The starting design was a 92-residue minibinder that laid a face of β-strands against XkdF, the phage-like element PBSX protein from an uncultured Caudovirales phage.

Target sequence: MATRSRIGVELEGGKVISVYCHHDGYISGVGTDLMEKFPNGTDSSEVEEYIKEGDRSSVDLSYKEWRDERCPPKRRETVSLFFDGDIEEYGYLYTAEGEWLVKKSGSQVERDPVPLAYVLSGTVNI

Starting design: GRRYYEAVYYFDATDPDTGEELEIQVDVDVIVDSNGDYTVYVNVYAWDSNDDWEMLEDENEYGTDVEPVTKDEDGTFTVEINGERVELVFRQ

Modelled complex:
């Protein structure tokens, strides 16, 4: 089942850069993989370098092998505009405070983004 | 939910300080909410001869001129970039 997502990082000053991820965007896919690759507390500059690689096929595979188009990150002026402007099924954001947030788009009820760790632990359902 | 439209426009420029040849990429995104209201985002990039890129802080660098997005009577979004009319393509 193909589930798409958008993965972003909050920059100094509150802007967000983000990329598209084509596969496995659900919590047990991309969500798990992001937390494993960049645990909460990771220096946000590491996540920024990862996002600057461009769109992805999966967390561990860049899109550059499908090189029909350039795919640099998109910038949004705020965290809110990142989560509300995205039409993929899931949005993942690494905050300036060093934690992942997640929001499921297209759900029956609009919800604020929540800590990914809480969703992974079963504390919060989305 | 929301609908997403995009235009991507390219033009060549030369860095006035260094003489470096650059390709400028202009992305114009339109996101339409469930009420039919829409928000416009513009991102501008400079690509060098090594295929390395920089996102521009000032959207107007290198003579980039993006007019406001308009919605035509048939529902098509269009934007004038550097004097050229560009139609946005539905993505989702």

The binder followed the target from the loop carrying R70, P72 and P73 into the basic strand K74–R76. Its acidic side chains met the positive charges, its aromatic rings lay against the prolines and arginines, and another part of it reached the target's D84–I87 segment. Every structure and outcome here was computed, with binding judged by a model and never measured. Each round was compared with the reference, the best design up to that point.

## Round 1: W53T

Binder W53, on the fourth strand, rested against target K52, P72 and P73. Replacing it with threonine was predicted to be deleterious. T53 made no lasting contact, the binder shifted, and the salt bridge from its D51 to target R70 was among the losses. Threonine was probably too short to reach the prolines.

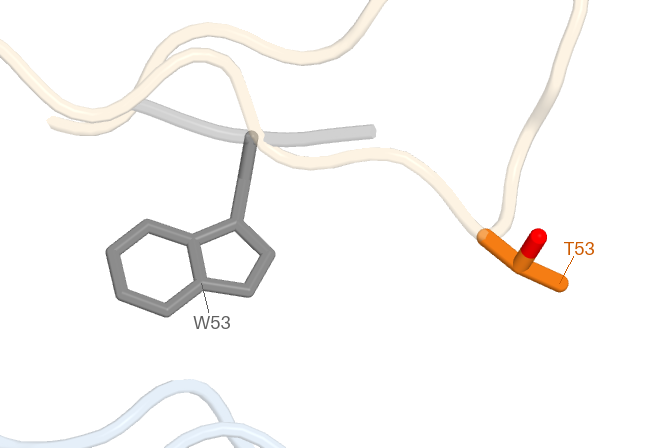
W53T with the old binder superposed on the new pose, the old side chain gray and the new orange; target residues, blue in close-ups, are too distant to appear here. In every panel, a dashed line is a polar contact in that particular model; the text follows the consensus of the predictions, so the two can differ.

## Round 2: W47T

On the third strand, binder W47 covered target R70 and P72. Threonine here underperformed severely in silico. The complex could not be modelled with confidence, so the new contacts were unknown, but the large ring seemed important for seating the binder.

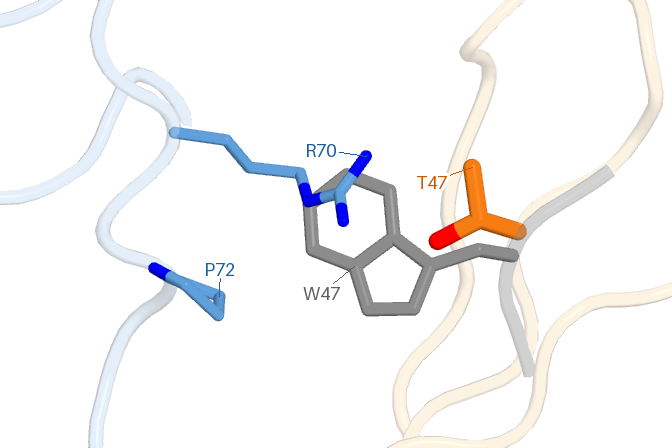
W47T beside target R70 and P72.

## Round 3: Y4L

Binder Y4, on the first strand, leaned on target I87. The leucine substitution was predicted to be neutral and was not kept. L4 only grazed I87, while binder N43 gained contact with target K74. The tyrosine ring was apparently dispensable.

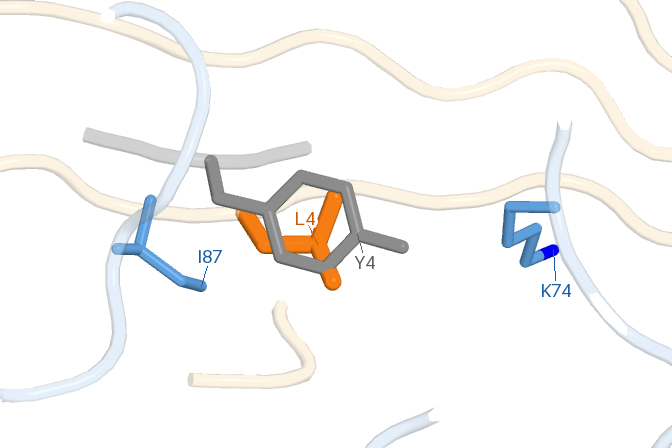
Y4L with target K74 and I87.

## Round 4: Y41E

The third-strand residue Y41 lay against target R76. Changing it to glutamate was computed to be unfavorable, even though E41 formed a salt bridge with that arginine. The charge pair may not have repaid the loss of the ring's broad surface.

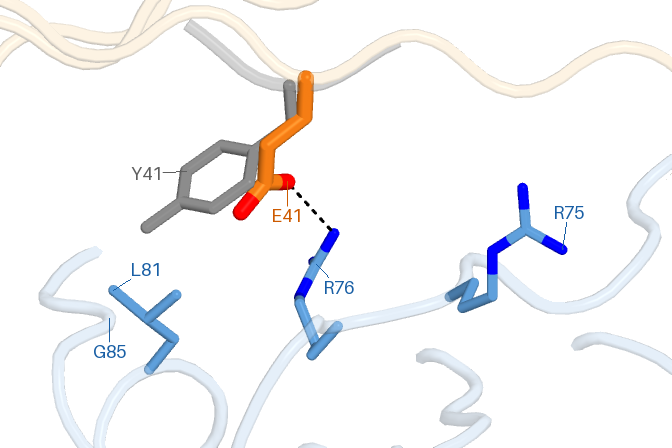
Y41E among target R75, R76, L81 and G85.

## Round 5: Y41F+N60D

Binder Y41, beside target R76, lost its hydroxyl, and the loop residue N60, which had no stable target contact, became aspartate. The pair outperformed the starting design in silico and became the reference. F41 kept R76 and also reached the target's helical L81, and binder M55 picked up target P73. D60 remained unengaged. A better nonpolar fit at position 41 was the likelier explanation, although the substitutions were not tested separately.

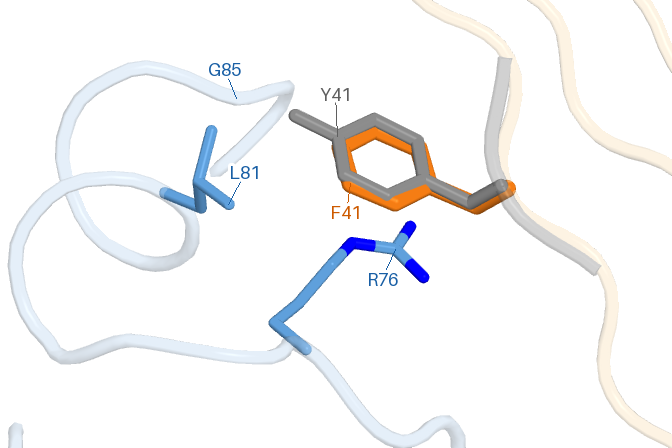
Y41F with target R76, L81 and G85.

## Round 6: N43W+L56D

Binder N43, on the third strand, touched target K74 and R75 and hydrogen-bonded to the R75 backbone; the binder's loop residue L56 bonded to R75 through its own backbone. Tryptophan and aspartate together were predicted to be deleterious. Those bonds survived and W43 reached target R76, but binder I31, F41 and M55 lost target G85, L81 and I17, respectively. These losses may have outweighed the gains around target P72 and K52.

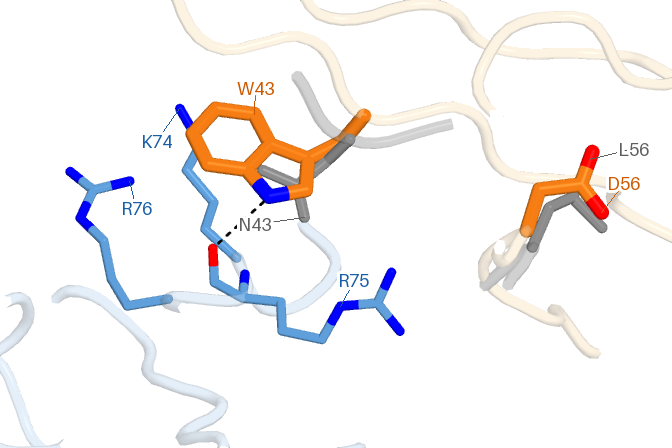
N43W+L56D along target K74, R75 and R76.

## Round 7: I31L+F41Y

Binder I31, on the second strand against target G85, became leucine, while F41, against target R76 and L81, returned to tyrosine. This design underperformed in silico. L31 added target I87, but Y41 lost L81. That was consistent with a preference for phenylalanine's nonpolar tip, though leucine could have shared the blame.

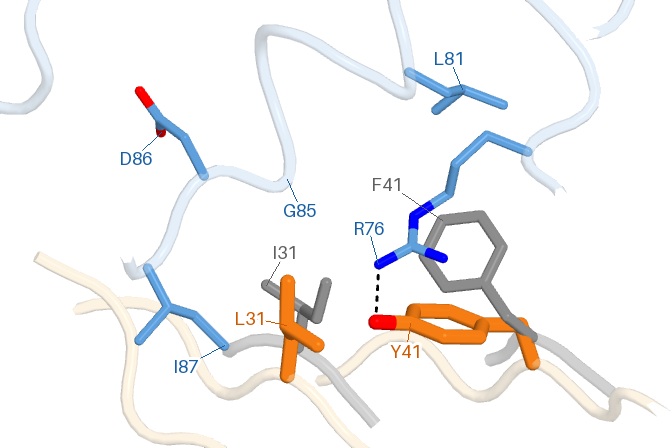
I31L+F41Y with target R76, L81 and G85–I87.

## Round 8: F41L

Here the binder ring spanning target R76 and L81 was exchanged for leucine, a change computed to be unfavorable. L41 retained only R76. Hydrophobicity alone seemed insufficient without phenylalanine's reach and flat face.

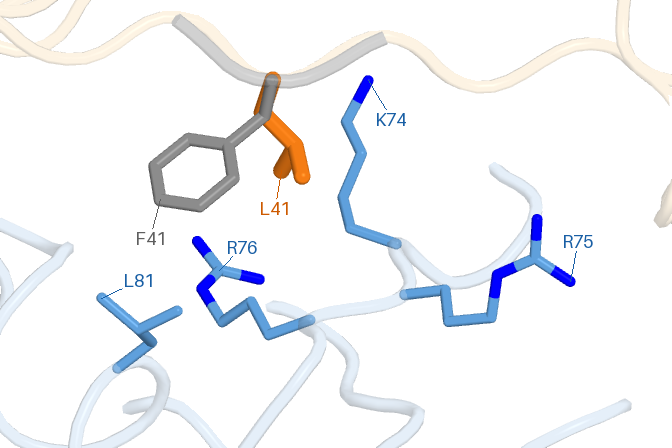
F41L near target K74–R76 and L81.

## Round 9: D51R

Binder D51, on the fourth strand, formed a salt bridge with target R70. Reversing its charge was predicted to be neutral, and the reference stood. R51 sat close to the equally positive R70, so the contacts did not explain this tolerance.

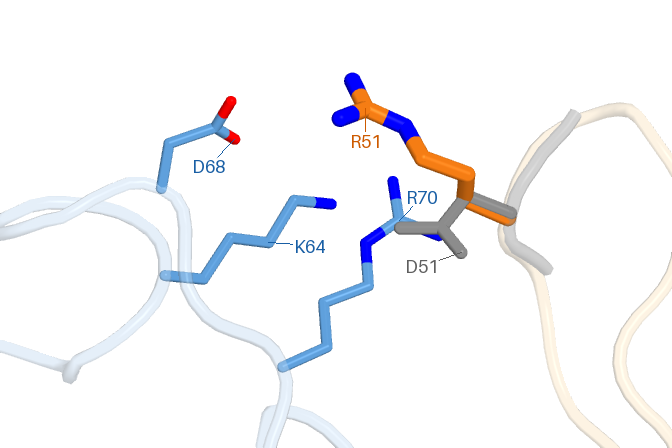
D51R with target K64, D68 and R70.

## Round 10: Y45Q

From the third strand, binder Y45 pressed against target P72 and hydrogen-bonded to the P73 backbone. Glutamine was computed to be strongly unfavorable. Q45 still touched P72, but the hydrogen bond disappeared, as did the salt bridge between binder D27 and target K74. Tyrosine probably suited this spot because its rigid ring both covered the proline and positioned a hydroxyl at the backbone.

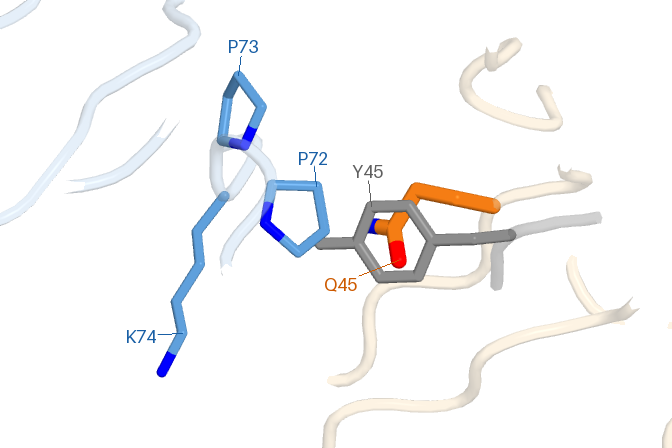
Y45Q beside target P72, P73 and K74.

## Round 11: F41E

Glutamate replaced binder F41, the neighbor of target R76 and L81, and underperformed by a wide margin in silico. E41 lay along R76 and paired with its charge, but L81 was lost, and binder I31 and M55 left target G85 and P73. As in round 4, a salt bridge appeared to be a poor trade for aromatic packing.

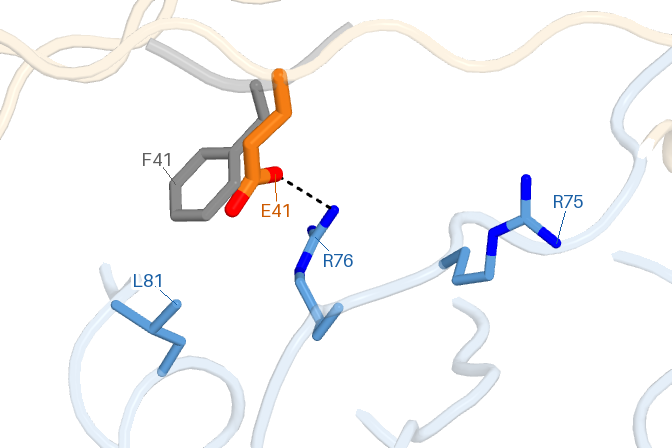
F41E with target R75, R76 and L81.

## Round 12: R2Q

Binder R2, in the N-terminal loop, touched target D84 and hydrogen-bonded to its backbone. Glutamine was predicted to be neutral and was not carried forward. Q2 settled along target G85–I87 and hydrogen-bonded with D86, while binder I31, F41 and M55 lost target G85, L81 and P73. Gains and losses may have cancelled.

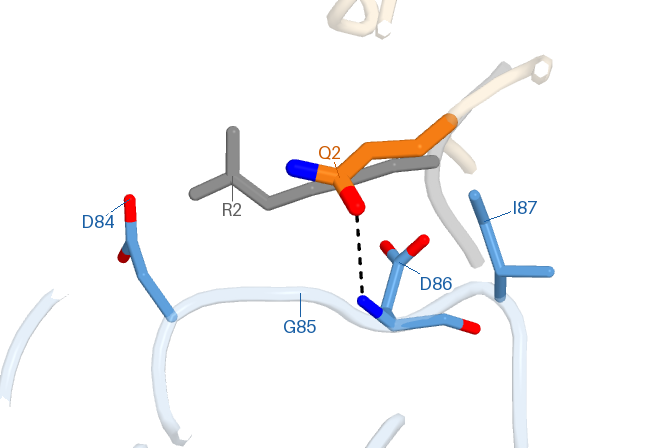
R2Q beside target D84–I87.

## Round 13: R2K+D29Q

Lysine replaced binder R2 at target D84, and glutamine replaced second-strand D29, which was salt-bridged to target K74. The computed effect was neutral, leaving the reference unchanged. K2 preserved the bond to the D84 backbone. Q29 stayed against K74 and hydrogen-bonded to target R76, perhaps compensating for the missing charge pair.

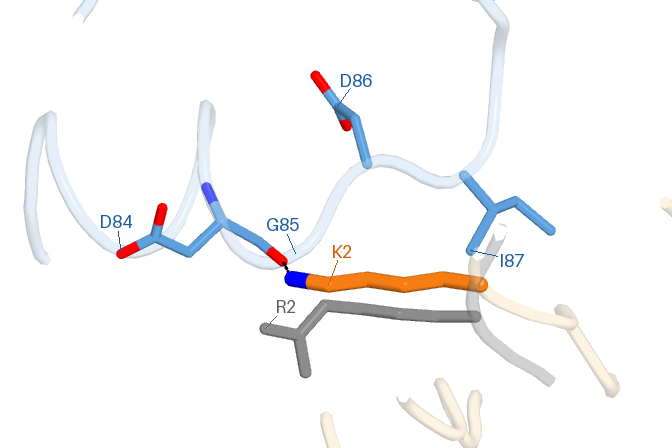
R2K beside target D84–I87.

## Round 14: W53Y

Binder W53, lying against target K52, P72 and P73, became tyrosine. The substitution was predicted to be beneficial and entered the reference. Y53 still covered the prolines and now hydrogen-bonded to the K52 backbone. Unlike threonine, it preserved an aromatic face, and its hydroxyl plausibly supplied the advantage over tryptophan.

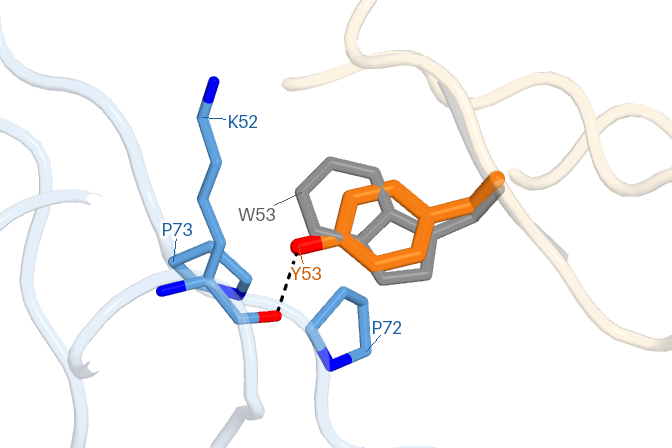
W53Y with target K52, P72 and P73.

## Round 15: R2Y+W47D

In this reference binder R2 only brushed target D86 and I87, while W47 covered target R70 and P72. Changing them to tyrosine and aspartate was predicted to be highly deleterious. Y2 touched target G85 and bonded to the D84 backbone. D47 formed a salt bridge with R70 but left P72, and binder E23 lost its own bridge to R70. Round 2 made removal of the tryptophan the main suspect, without clearing R2Y.

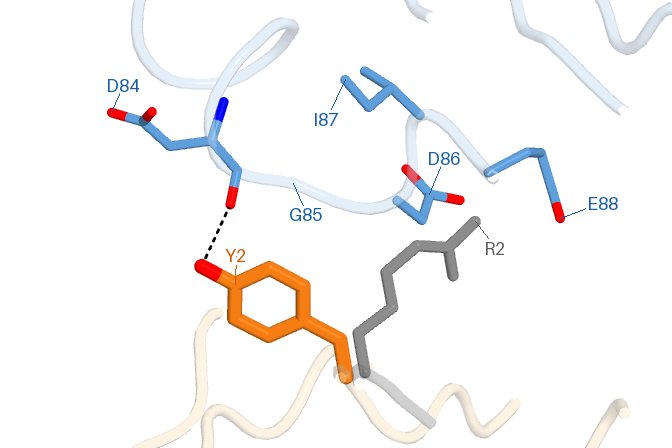
R2Y along target D84–E88.

## Round 16: R3E+Q25R

Binder R3, on the first strand, had no persistent target contact, and second-strand Q25 only skimmed target R70 and P72. With glutamate and arginine in their places, the design outperformed the reference in silico and replaced it. R25 lay against P72 and hydrogen-bonded to the R70 backbone, whereas E3 scarcely reached target I87. Binder Y10 gained R70 and I31 moved from target D86 to I87, although binder D29 and D51 lost salt bridges to target R76 and K64. Arginine's reach to the backbone offered a plausible reason, but R3E may also have contributed.

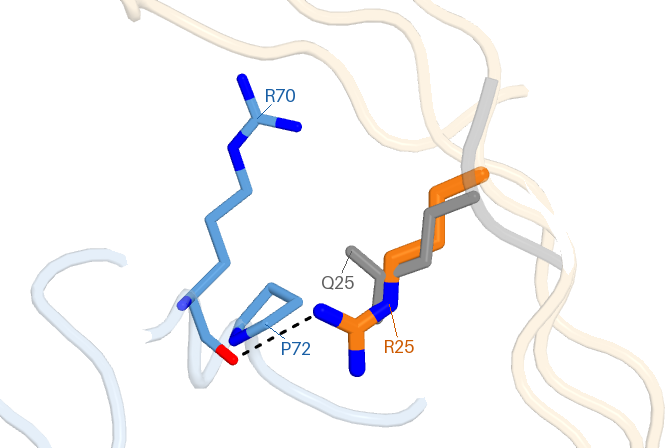
Q25R with target R70 and P72.

## Round 17: R2Q+L56E

Binder R2 now hydrogen-bonded to the backbone of target D84 and D86, and the L56 backbone still bonded to target R75. Substituting glutamine and glutamate was computed to be very unfavorable. Q2 engaged target G85 and D86, and E56 kept the backbone bond, but binder Y10 and I31 lost target R70 and I87. Because R2Q had been neutral in an earlier reference, suspicion fell on L56E or the combination; the local contacts did not explain so large a drop.

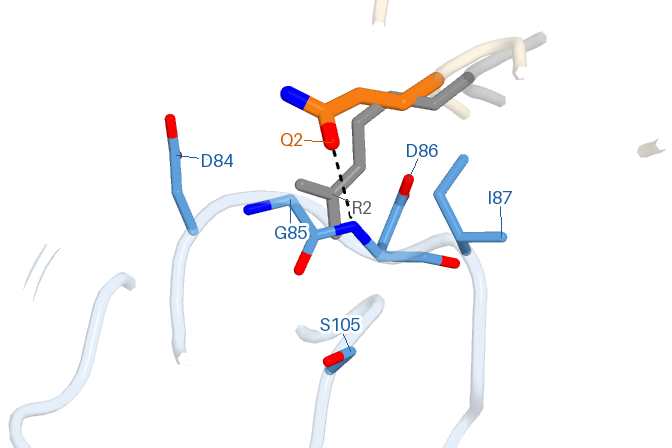
R2Q with target D84–I87 and S105.

## Round 18: E6F+Y53L

Phenylalanine replaced first-strand E6, a salt-bridge partner of target K74, and leucine replaced binder Y53 at target K52, P72 and P73. The pair underperformed in silico. F6 found no stable partner, while L53 lost the K52 hydrogen bond and hardly met the prolines. Binder R2, Y10 and I31 also shed contacts. Either the missing charge or the missing ring could have been responsible.

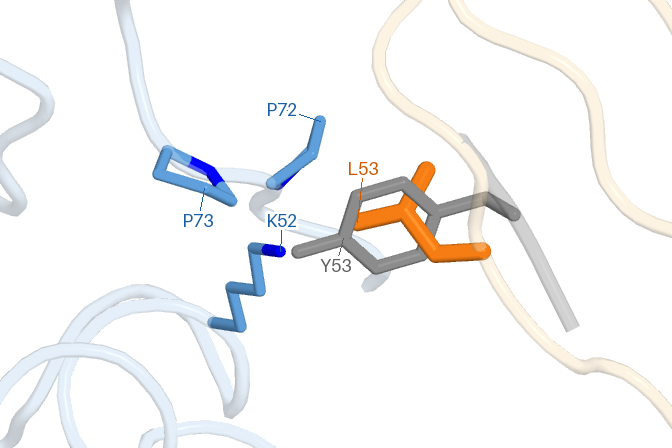
Y53L near target K52, P72 and P73.

## The resulting design and the target's preferences

The best design came from round 16. It carried R3E+Q25R+Y41F+W53Y+N60D, far outperformed the start in silico, and had a confidently predicted interface.

Final design: GREYYEAVYYFDATDPDTGEELEIRVDVDVIVDSNGDYTVFVNVYAWDSNDDYEMLEDEDEYGTDVEPVTKDEDGTFTVEINGERVELVFRQ

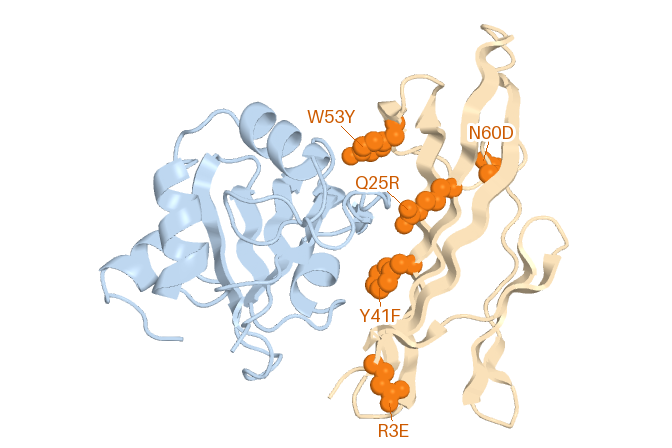
The whole final complex, with the target pale blue, the binder pale orange and the side chains that differ from the start as orange spheres.

The predictions favored aromatic cover over the target's R70–P73 loop: tryptophan at binder position 47, and tyrosines at 45 and 53 that combined proline contact with hydrogen bonds to the target backbone. At position 41 they favored phenylalanine, the only residue tried there that spanned target R76 and L81. Arginine at 25 also fitted the proline loop, though it was assessed only together with R3E.

Around these positions, the best model placed binder E6, D27 and D29 at target K74, and binder E23 and D51 at target R70, with nonpolar binder I31 and M55 adding packing. Not every contact appeared necessary, since binder positions 2, 4, 29 and 51 each accepted a change with little predicted effect.

The predictions argued against replacing the rings at 41, 45, 47 and 53 with small, aliphatic or acidic side chains, even when a salt bridge resulted. They also cast doubt on an acid at 56, although it was tried only in pairs. Basic as this site was, the modelled binder did better by covering it with rings and bonding to its backbone than by trading those rings for negative charge.